# A nanobody on the active-site face of thioredoxin 2

The target is thioredoxin 2 from Pseudomonadota, a small redox protein whose active site carries the motif W68-C69-G70-P71-C72. The binder is a nanobody of 122 residues. Every structure and every verdict on binding here comes from computation; nothing has been measured at the bench. Residues are numbered sequentially along each chain.

Target sequence: MDTLRQIVCTGCGVANRIAAGKDTTAARCGQCHTLLVTGAPVDVDDTAFANHLKHTKGPVLVDVWAPWCGPCRTMAPHFAQAARDFAGQAVFLKLDADRNGAPARLGVRGIPALILFNDGNEIARQAGVMTSAAVGAWIRSSLPSATSRTQP

Starting design: QVQLQESGGGLVQAGGSLRLSCAASGSDVDDAALGWYRQAPGKEREFVATIGRERFRDYADSVKGRFTISRDNAKNTVYLQMNSLKPEDTAVYYCAVLQGYDFDDVSSVDYWGQGTQVTVSS

Co-folded model of the target and the binder:
């Protein structure tokens, strides 16, 4: 998978472009100077979620969850491990369905639900608990392969 | 231990309205999602509506726009306002405590109420 080239700072919300060949995992926000890549899921509300979708160039994976959801708590450590494994390659967001409206607008009928966006467009979704290995395999199988690079 | 007590069922003419209530008690209920299911004669139990603690709400397609679920967290009571009732809404309505895995799958329900009958005459 390619590294991200435009991502939203989790500290201040500003979009940052990262030059080709630069180590994305070492990049800092041009405005607030925090690291752009933490290797951890980011808790977002409706506004931050929309901002990530609008400005991230590349994969964004969202875990739609709620505090009362037992299976969601089982999912959380697997989602966190996948976020570490894909650090700099995909953005991992957590969106609380009980505090936000976007899950209903997305038509989420059960949780946990994982939804994969690429360049702001939904490309896949999966319901239910997944291991970190399954999440990783699912991301790779859902994204355009390296062979799609022959026709950029 | 969870107890669910439904009320508000009855007989109503088509086009009419009813409001169902379900008082929930038990420590697991304070943070739980709650919901309504129904079972018509000769049919399987089906999802009607669910509500989280704050904003989360979901409805079966057949009831969207006609039914409204609401919750009073101080009383741990969930309500189902049923407007524009049709004969096909006739069923036993069950209050439920939900895990939220797959609302259409009744195996995801942790606790059931005893049910309250709703009959819609034509």
């Amino acid at each position: 998978m390619d590294t991200l080239r435009q991502i939203v700072c989790t500290g201040c919300g500003v979009a940052n472009r990262i030059a080709a060949g630069k180590d994305t995992t070492a990049a800092r926000c041009g405005q607030c100077h925090t690291l752009l890549v933490t290797g951890a899921p980011v808790d977002v509300d409706d506004t931050a979620f929309a901002n990530h979708l609008k400005h991230t160039k590349g994969p964004v994976l969202v875990d739609v969850w709620a505090p009362w959801c037992g299976p969601c708590r089982t999912m959380a450590p697997h989602f966190a491990q996948a976020a570490r494994d894909f650090a700099g390659q995909a953005v991992f967001l957590k969106l609380d369905a009980d505090r936000n409206g976007a899950p209903a607008r997305l038509g989420v009928r059960g949780i946990p639900a994982l939804i994969l966006f690429n360049d702001g467009n939904e490309i896949a979704r999966q319901a239910g608990v997944m291991t970190s290995a399954a999440v990783g395999a699912w991301i790779r199988s859902s994204l355009p392969s390296a062979t799609s690079r022959t026709q950029p | 231990q969870v107890q669910l007590q439904e009320s508000g069922g009855g007989l109503v003419q088509a086009g009419g309205s009813l409001r169902l209530s379900c008082a929930a008690s038990g420590s697991d209920v304070d943070d739980a999602a709650l919901g309504w299911y129904r079972q018509a004669p000769g049919k399987e139990r089906e999802f009607v509506a669910t509500i989280g603690r704050e904003r989360f709400r979901d409805y079966a397609d057949s009831v969207k726009g006609r039914f409204t679920i609401s919750r009073d967290n101080a009383k741990n009571t969930v309500y189902l306002q049923m407007n524009s009732l049709k004969p096909e809404d006739t069923a036993v309505y069950y209050c439920a405590v939900l895990q939220g895995y797959d609302f259409d799958d009744v195996s995801s329900v942790d606790y059931w109420g005893q049910g309250t009958q709703v009959t819609v005459s034509s």

## The starting design across W68, D98 and R109

The modelled nanobody sits over three neighboring target loops. In CDR1, A33 rests on the target's W68. In CDR2, the backbones of R53, E54, R55 and F56 hydrogen-bond to the target's D98, while E54 forms a salt bridge with R99 and R55 another with D46. F56 also covers W68 and A97, and D58 pairs with R109. In CDR3, Y101 lies against P71 and G128, F103 against R109 and G110, and D104 forms a salt bridge with R109. This is the first working design.

## The CDR3 tip and the W68 pocket

The first mutant carries G100E. G100, in CDR3, only grazes the target's W68 and I111. Predicted affinity decreases, and the working design stays as it is. E100 makes only slight contact with P71 and I111. The larger, charged side chain probably gains little beside these mostly nonpolar residues.

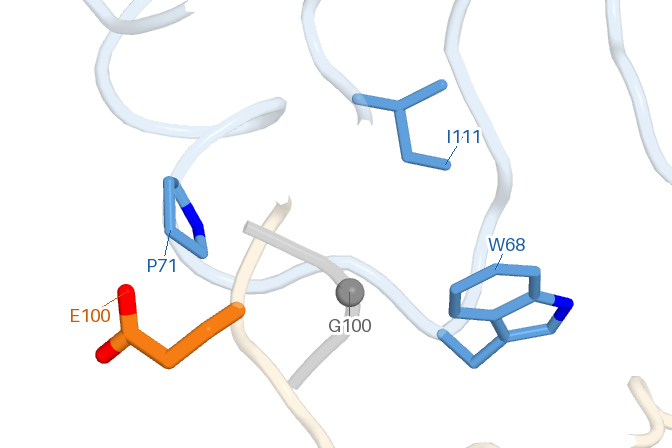
Close-up of G100E, with the old side chain in gray, the new one in orange and the target's W68, P71 and I111 in blue. Here and below, any dashes link polar atoms that lie close in one sampled model; the text counts only contacts that most of the models share.

The same glycine next becomes proline, G100P. This mutant is expected to be a weaker binder than the working design, which is kept. Its modelled pose is too uncertain to read contacts from. Proline's stiffness may suit this stretch of loop less well than glycine's freedom.

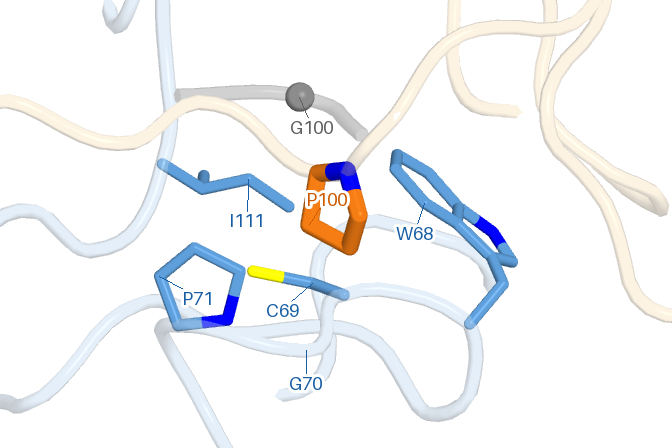
Close-up of G100P near the target's W68, C69, G70, P71 and I111.

A triple mutant follows, A33V/G52K/Y101E. A33 rests on W68, G52 lightly touches W68 and D98, and Y101 covers P71 and G128. The predicted effect is strongly negative, so the edits are dropped. No dependable pose shows where the new side chains go, and the three effects cannot be separated. Added bulk at A33 and G52 is one possible cost.

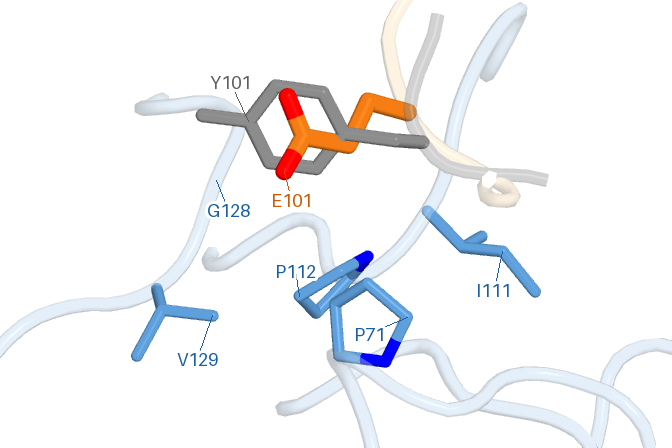
Close-up of Y101E near the target's P71, I111, P112, G128 and V129.

The next mutant, A33M/D58S/Y59A, returns to A33 and adds two CDR2 edits near the target's R109: D58 forms a salt bridge with it, and Y59 brushes it. Predicted binding is weaker, and the working design is unchanged. The new contacts cannot be read with confidence. Methionine's longer side chain may crowd W68, but the edits came together and none can be singled out.

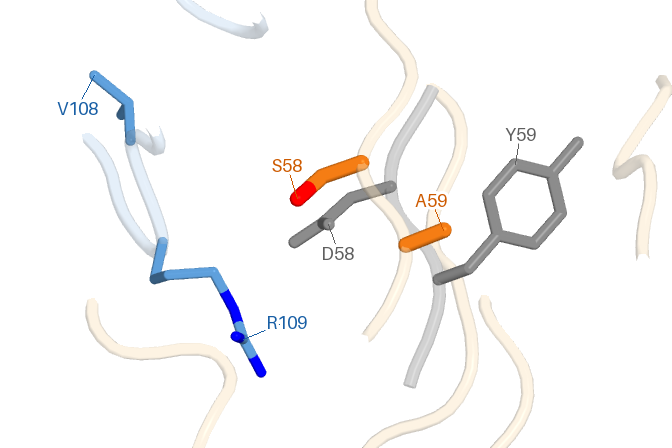
Close-up of D58S and Y59A near the target's V108 and R109.

Y101G is tested alone, replacing the tyrosine that lies against P71 and G128 with a residue that has no side chain. Predicted affinity increases, and Y101G is carried forward. The tyrosine's contacts disappear, but the backbone of G101 now hydrogen-bonds with the backbone of the target's I111. Removing the bulky ring may let the loop come close enough for this.

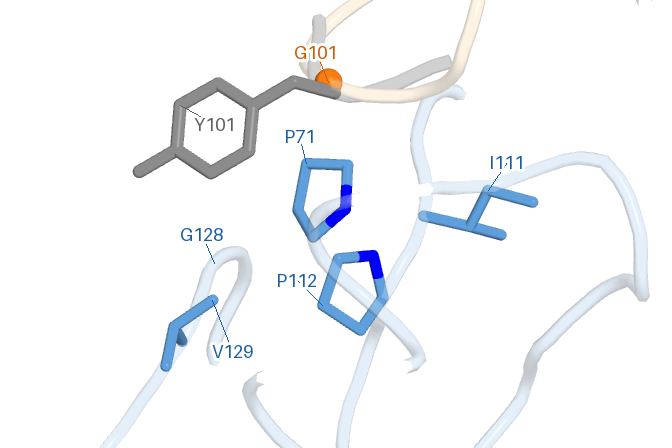
Close-up of Y101G near the target's P71, I111, P112, G128 and V129.

## CDR3 between G70 and R109

With G101 in place, the next mutant is Q99S/G100F/D102Q. Q99 shares a backbone-backbone hydrogen bond with the target's G70, G100 skims W68, C69, P71 and I111, and D102 skims R109 and G110. Together the edits are expected to reduce affinity, and none is kept. S99 retains the bond to G70 and F100 gains contact with P71, but the neighboring D104 loses its salt bridge with R109. Phenylalanine's size may disturb the loop, though no single edit can be blamed.

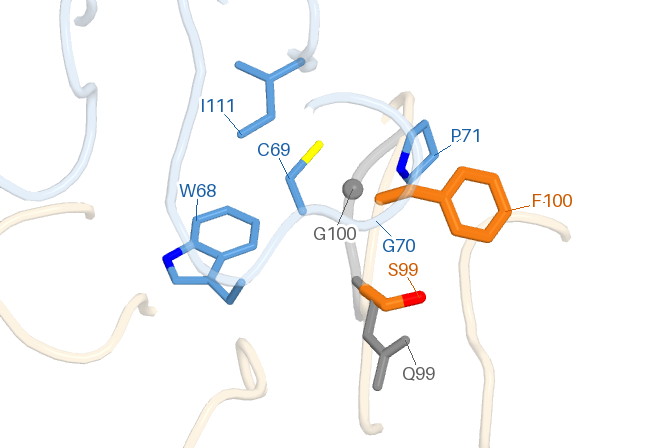
Close-up of Q99S and G100F near the target's W68, C69, G70, P71 and I111.

E54R reverses a charge in CDR2, where E54 lies against D98 and hydrogen-bonds to it through its backbone. The predicted effect is close to neutral, and the working design keeps E54. R54 holds the backbone bond and touches both D98 and R99, but its positive charge sits near that of R99, and D104 again loses its salt bridge. Gains and losses may roughly cancel.

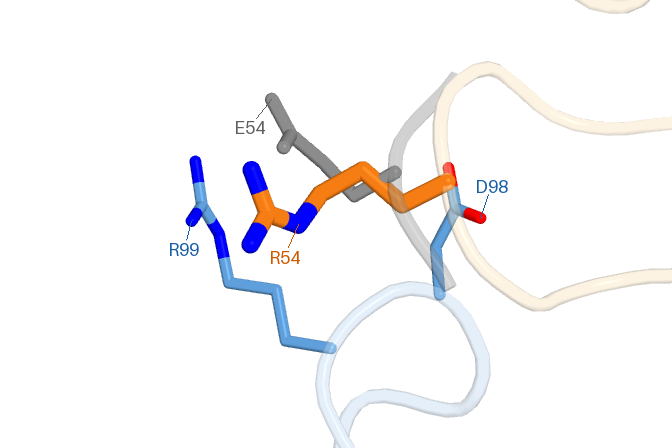
Close-up of E54R near the target's D98 and R99.

G100E is now tried in the newer background, where G100 still makes only light contacts. Predicted binding is weaker once more, and G100 stays. This time E100 forms a salt bridge with the target's R73. However, the G101 backbone bond to I111, the F103 contact with G110 and the D104 salt bridge with R109 all vanish. The new charge pair probably does not repay those losses.

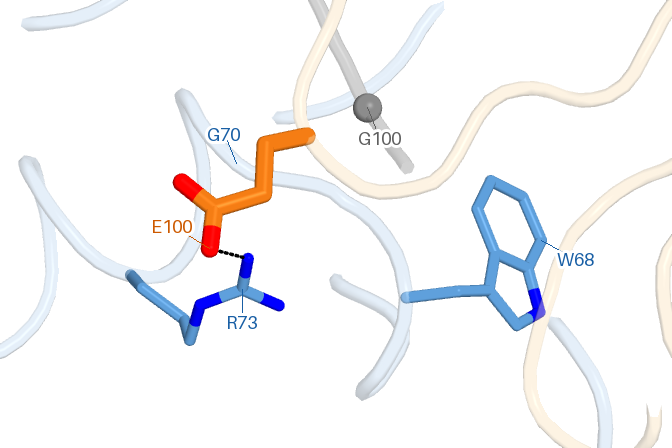
Close-up of G100E near the target's W68, G70 and R73, with the old binder laid onto the new pose.

A33L isolates a larger side chain at the CDR1 position that rests on W68. The mutant is expected to be a much weaker binder, and A33 is retained. L33 still touches W68, yet Q99 loses its backbone bond with G70 and F103 loses its contact with W68. The likely reason is size: leucine may push the neighboring loop away.

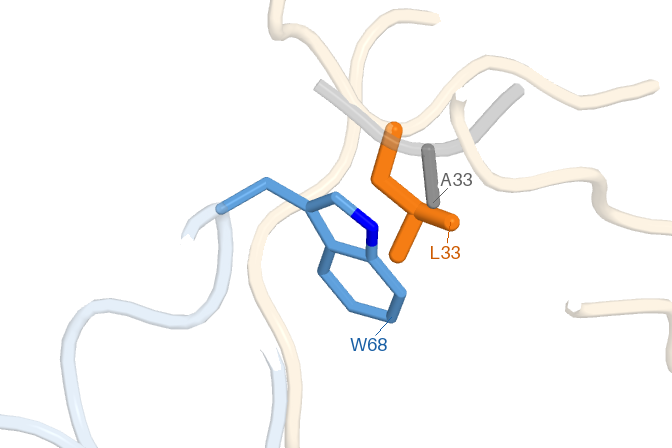
Close-up of A33L near the target's W68.

F103S replaces an aromatic ring that now lies against W68, R109 and G110. Predicted affinity decreases, and F103 remains. S103 finds no lasting contact with the target, and the D104 salt bridge is lost as well. Serine is probably too small and polar to cover this surface.

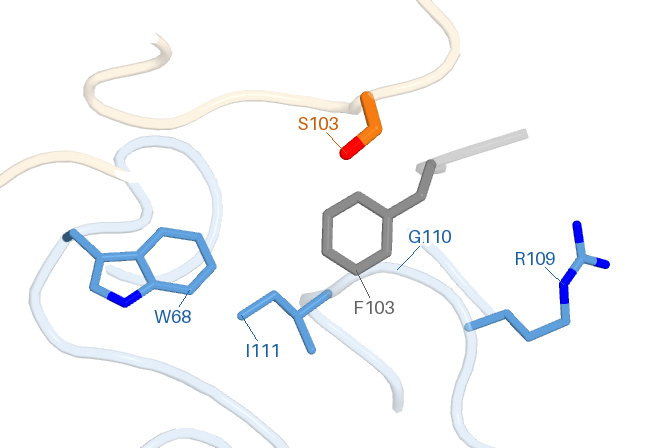
Close-up of F103S near the target's W68, R109, G110 and I111.

D104T removes the acid that pairs with R109. The edit is expected to enhance affinity by a large margin, and it joins the working design. T104 rests against R109 without a salt bridge, F103 gains contact with I111, and F56 loses its contact with W68. Threonine may avoid the cost of stripping water from a charged side chain, but the contacts alone do not account for so large a gain.

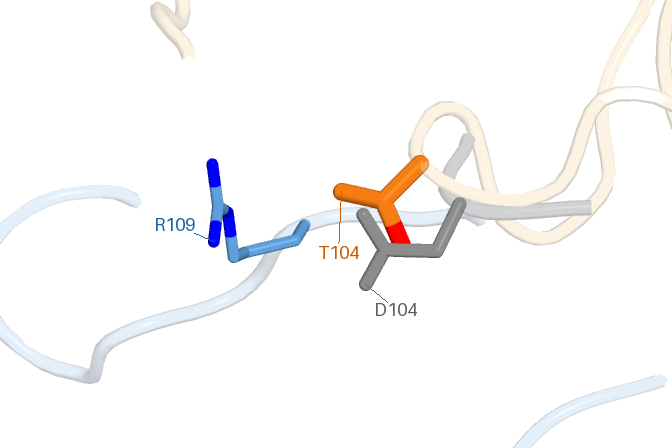
Close-up of D104T near the target's R109.

## The CDR2 edge and the return to CDR3

The mutant R55I/F56L/D58V makes three CDR2 positions aliphatic. R55 pairs with D46, lies against R99 and N100, and sits close to the like-charged R105; F56 covers A97 and D98; D58 forms a salt bridge with R109. Predicted binding is stronger, and all three edits are carried forward. Positions 55 and 56 keep their backbone bonds to D98, L56 touches W68, and V58 still rests on R109. Nonpolar packing may outweigh the two lost salt bridges, though the share of each edit is unknown.

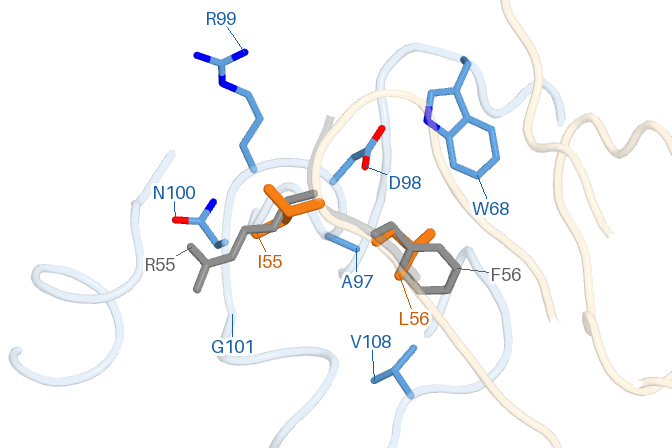
Close-up of R55I and F56L near the target's W68, A97, D98, R99, N100, G101 and V108.

Q99Y/G100W/D102S returns to CDR3, where Q99 holds its backbone bond to G70 and the other two residues make light contacts. Predicted affinity drops sharply, and the edits are discarded. The model gives no trustworthy placement for them. Two large aromatic side chains may be too much for this tight stretch, but the combination hides which edit matters.

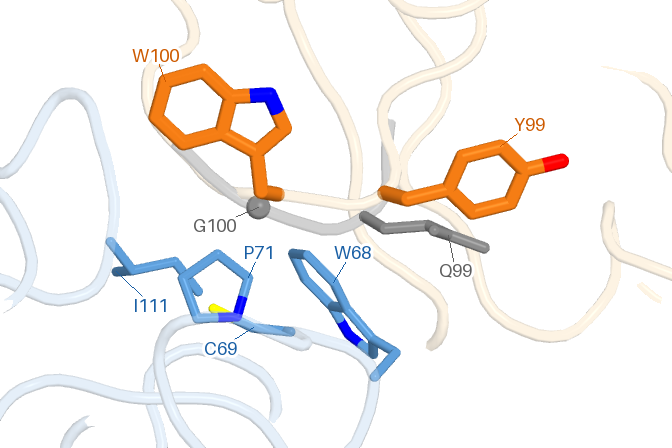
Close-up of Q99Y and G100W near the target's W68, C69, P71 and I111.

In G52N/L56T/Y59N, G52 and Y59 start with slight contacts, while L56 covers W68, A97 and D98. This mutant is expected to be a far weaker binder, and the working design stands. Its contacts cannot be read reliably. Threonine offers less nonpolar surface than leucine, which may contribute.

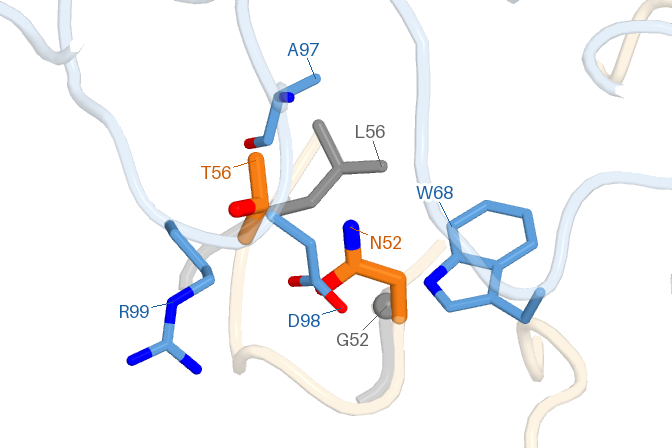
Close-up of L56T and G52N near the target's W68, A97, D98 and R99, with the variant laid onto the earlier design's pose.

E54D keeps the acid but shortens it, at the position whose backbone bonds to D98. Predicted affinity barely moves, so E54 stays. D54 keeps the backbone bond and forms a salt bridge with R99, while its negative charge lies close to that of D98. Attraction and repulsion may offset each other.

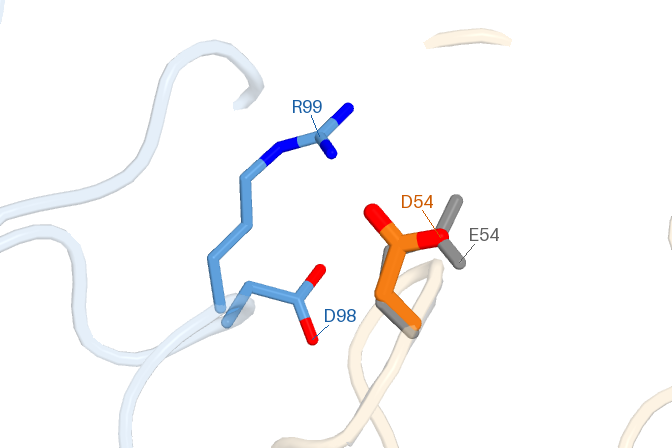
Close-up of E54D near the target's D98 and R99.

The mutant G52P/G101F/T104N changes a glycine beside W68 and D98, the glycine whose backbone bonds to I111, and the threonine resting on R109. The predicted effect is strongly negative, and nothing is carried forward. No reliable pose emerges. Phenylalanine's bulk may be hard to fit where G101 comes close, but the edits are not separated.

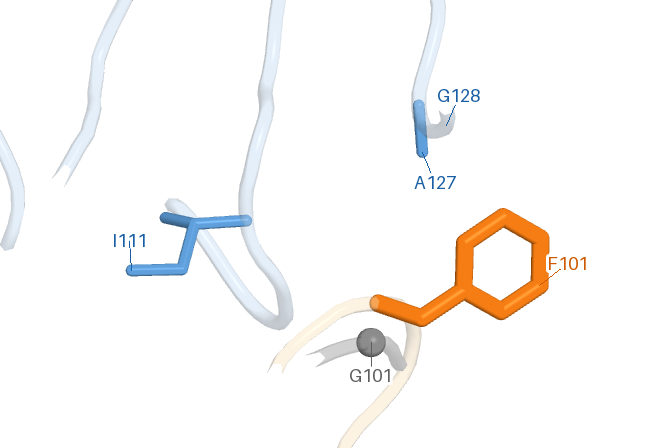
Close-up of G101F near the target's I111, A127 and G128.

The overall best is therefore the working design with Y101G, D104T, R55I, F56L and D58V, predicted to bind far more strongly than the start.

Final design: QVQLQESGGGLVQAGGSLRLSCAASGSDVDDAALGWYRQAPGKEREFVATIGREILRVYADSVKGRFTISRDNAKNTVYLQMNSLKPEDTAVYYCAVLQGGDFTDVSSVDYWGQGTQVTVSS

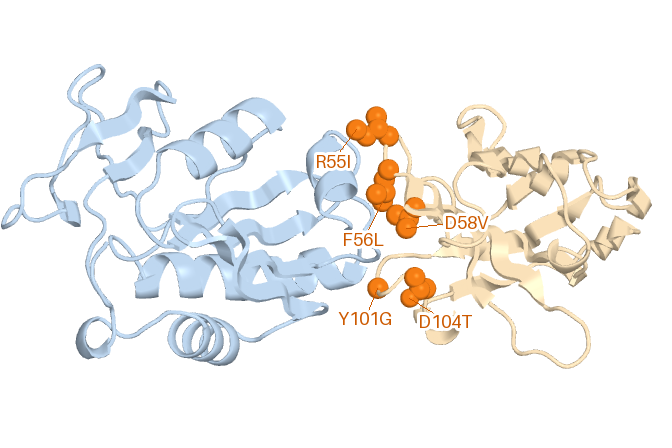
The whole final complex, with the target in pale blue, the binder in pale orange and the side chains that differ from the start as orange spheres.

## What this target wants from a binder

The predictions favor a close, largely nonpolar fit over W68, D98 and R109. At position 33, a small alanine is preferred: leucine alone is costly, and valine and methionine appear only in weaker combinations. CDR2 should keep its backbone bonds to D98, with aliphatic side chains at 55, 56 and 58, a set supported only as a group. Position 54 tolerates either charge.

In CDR3, glycine suits position 100, where glutamate and proline each reduce predicted affinity, and position 101, where removing tyrosine helps. F103 should stay large and aromatic rather than become serine. At 104, threonine is favored over aspartate, so a salt bridge with R109 is not needed there. Bulk at 33 and 100 is best avoided. Changes at G52 accompany only losses, but never alone, so that caution is weaker.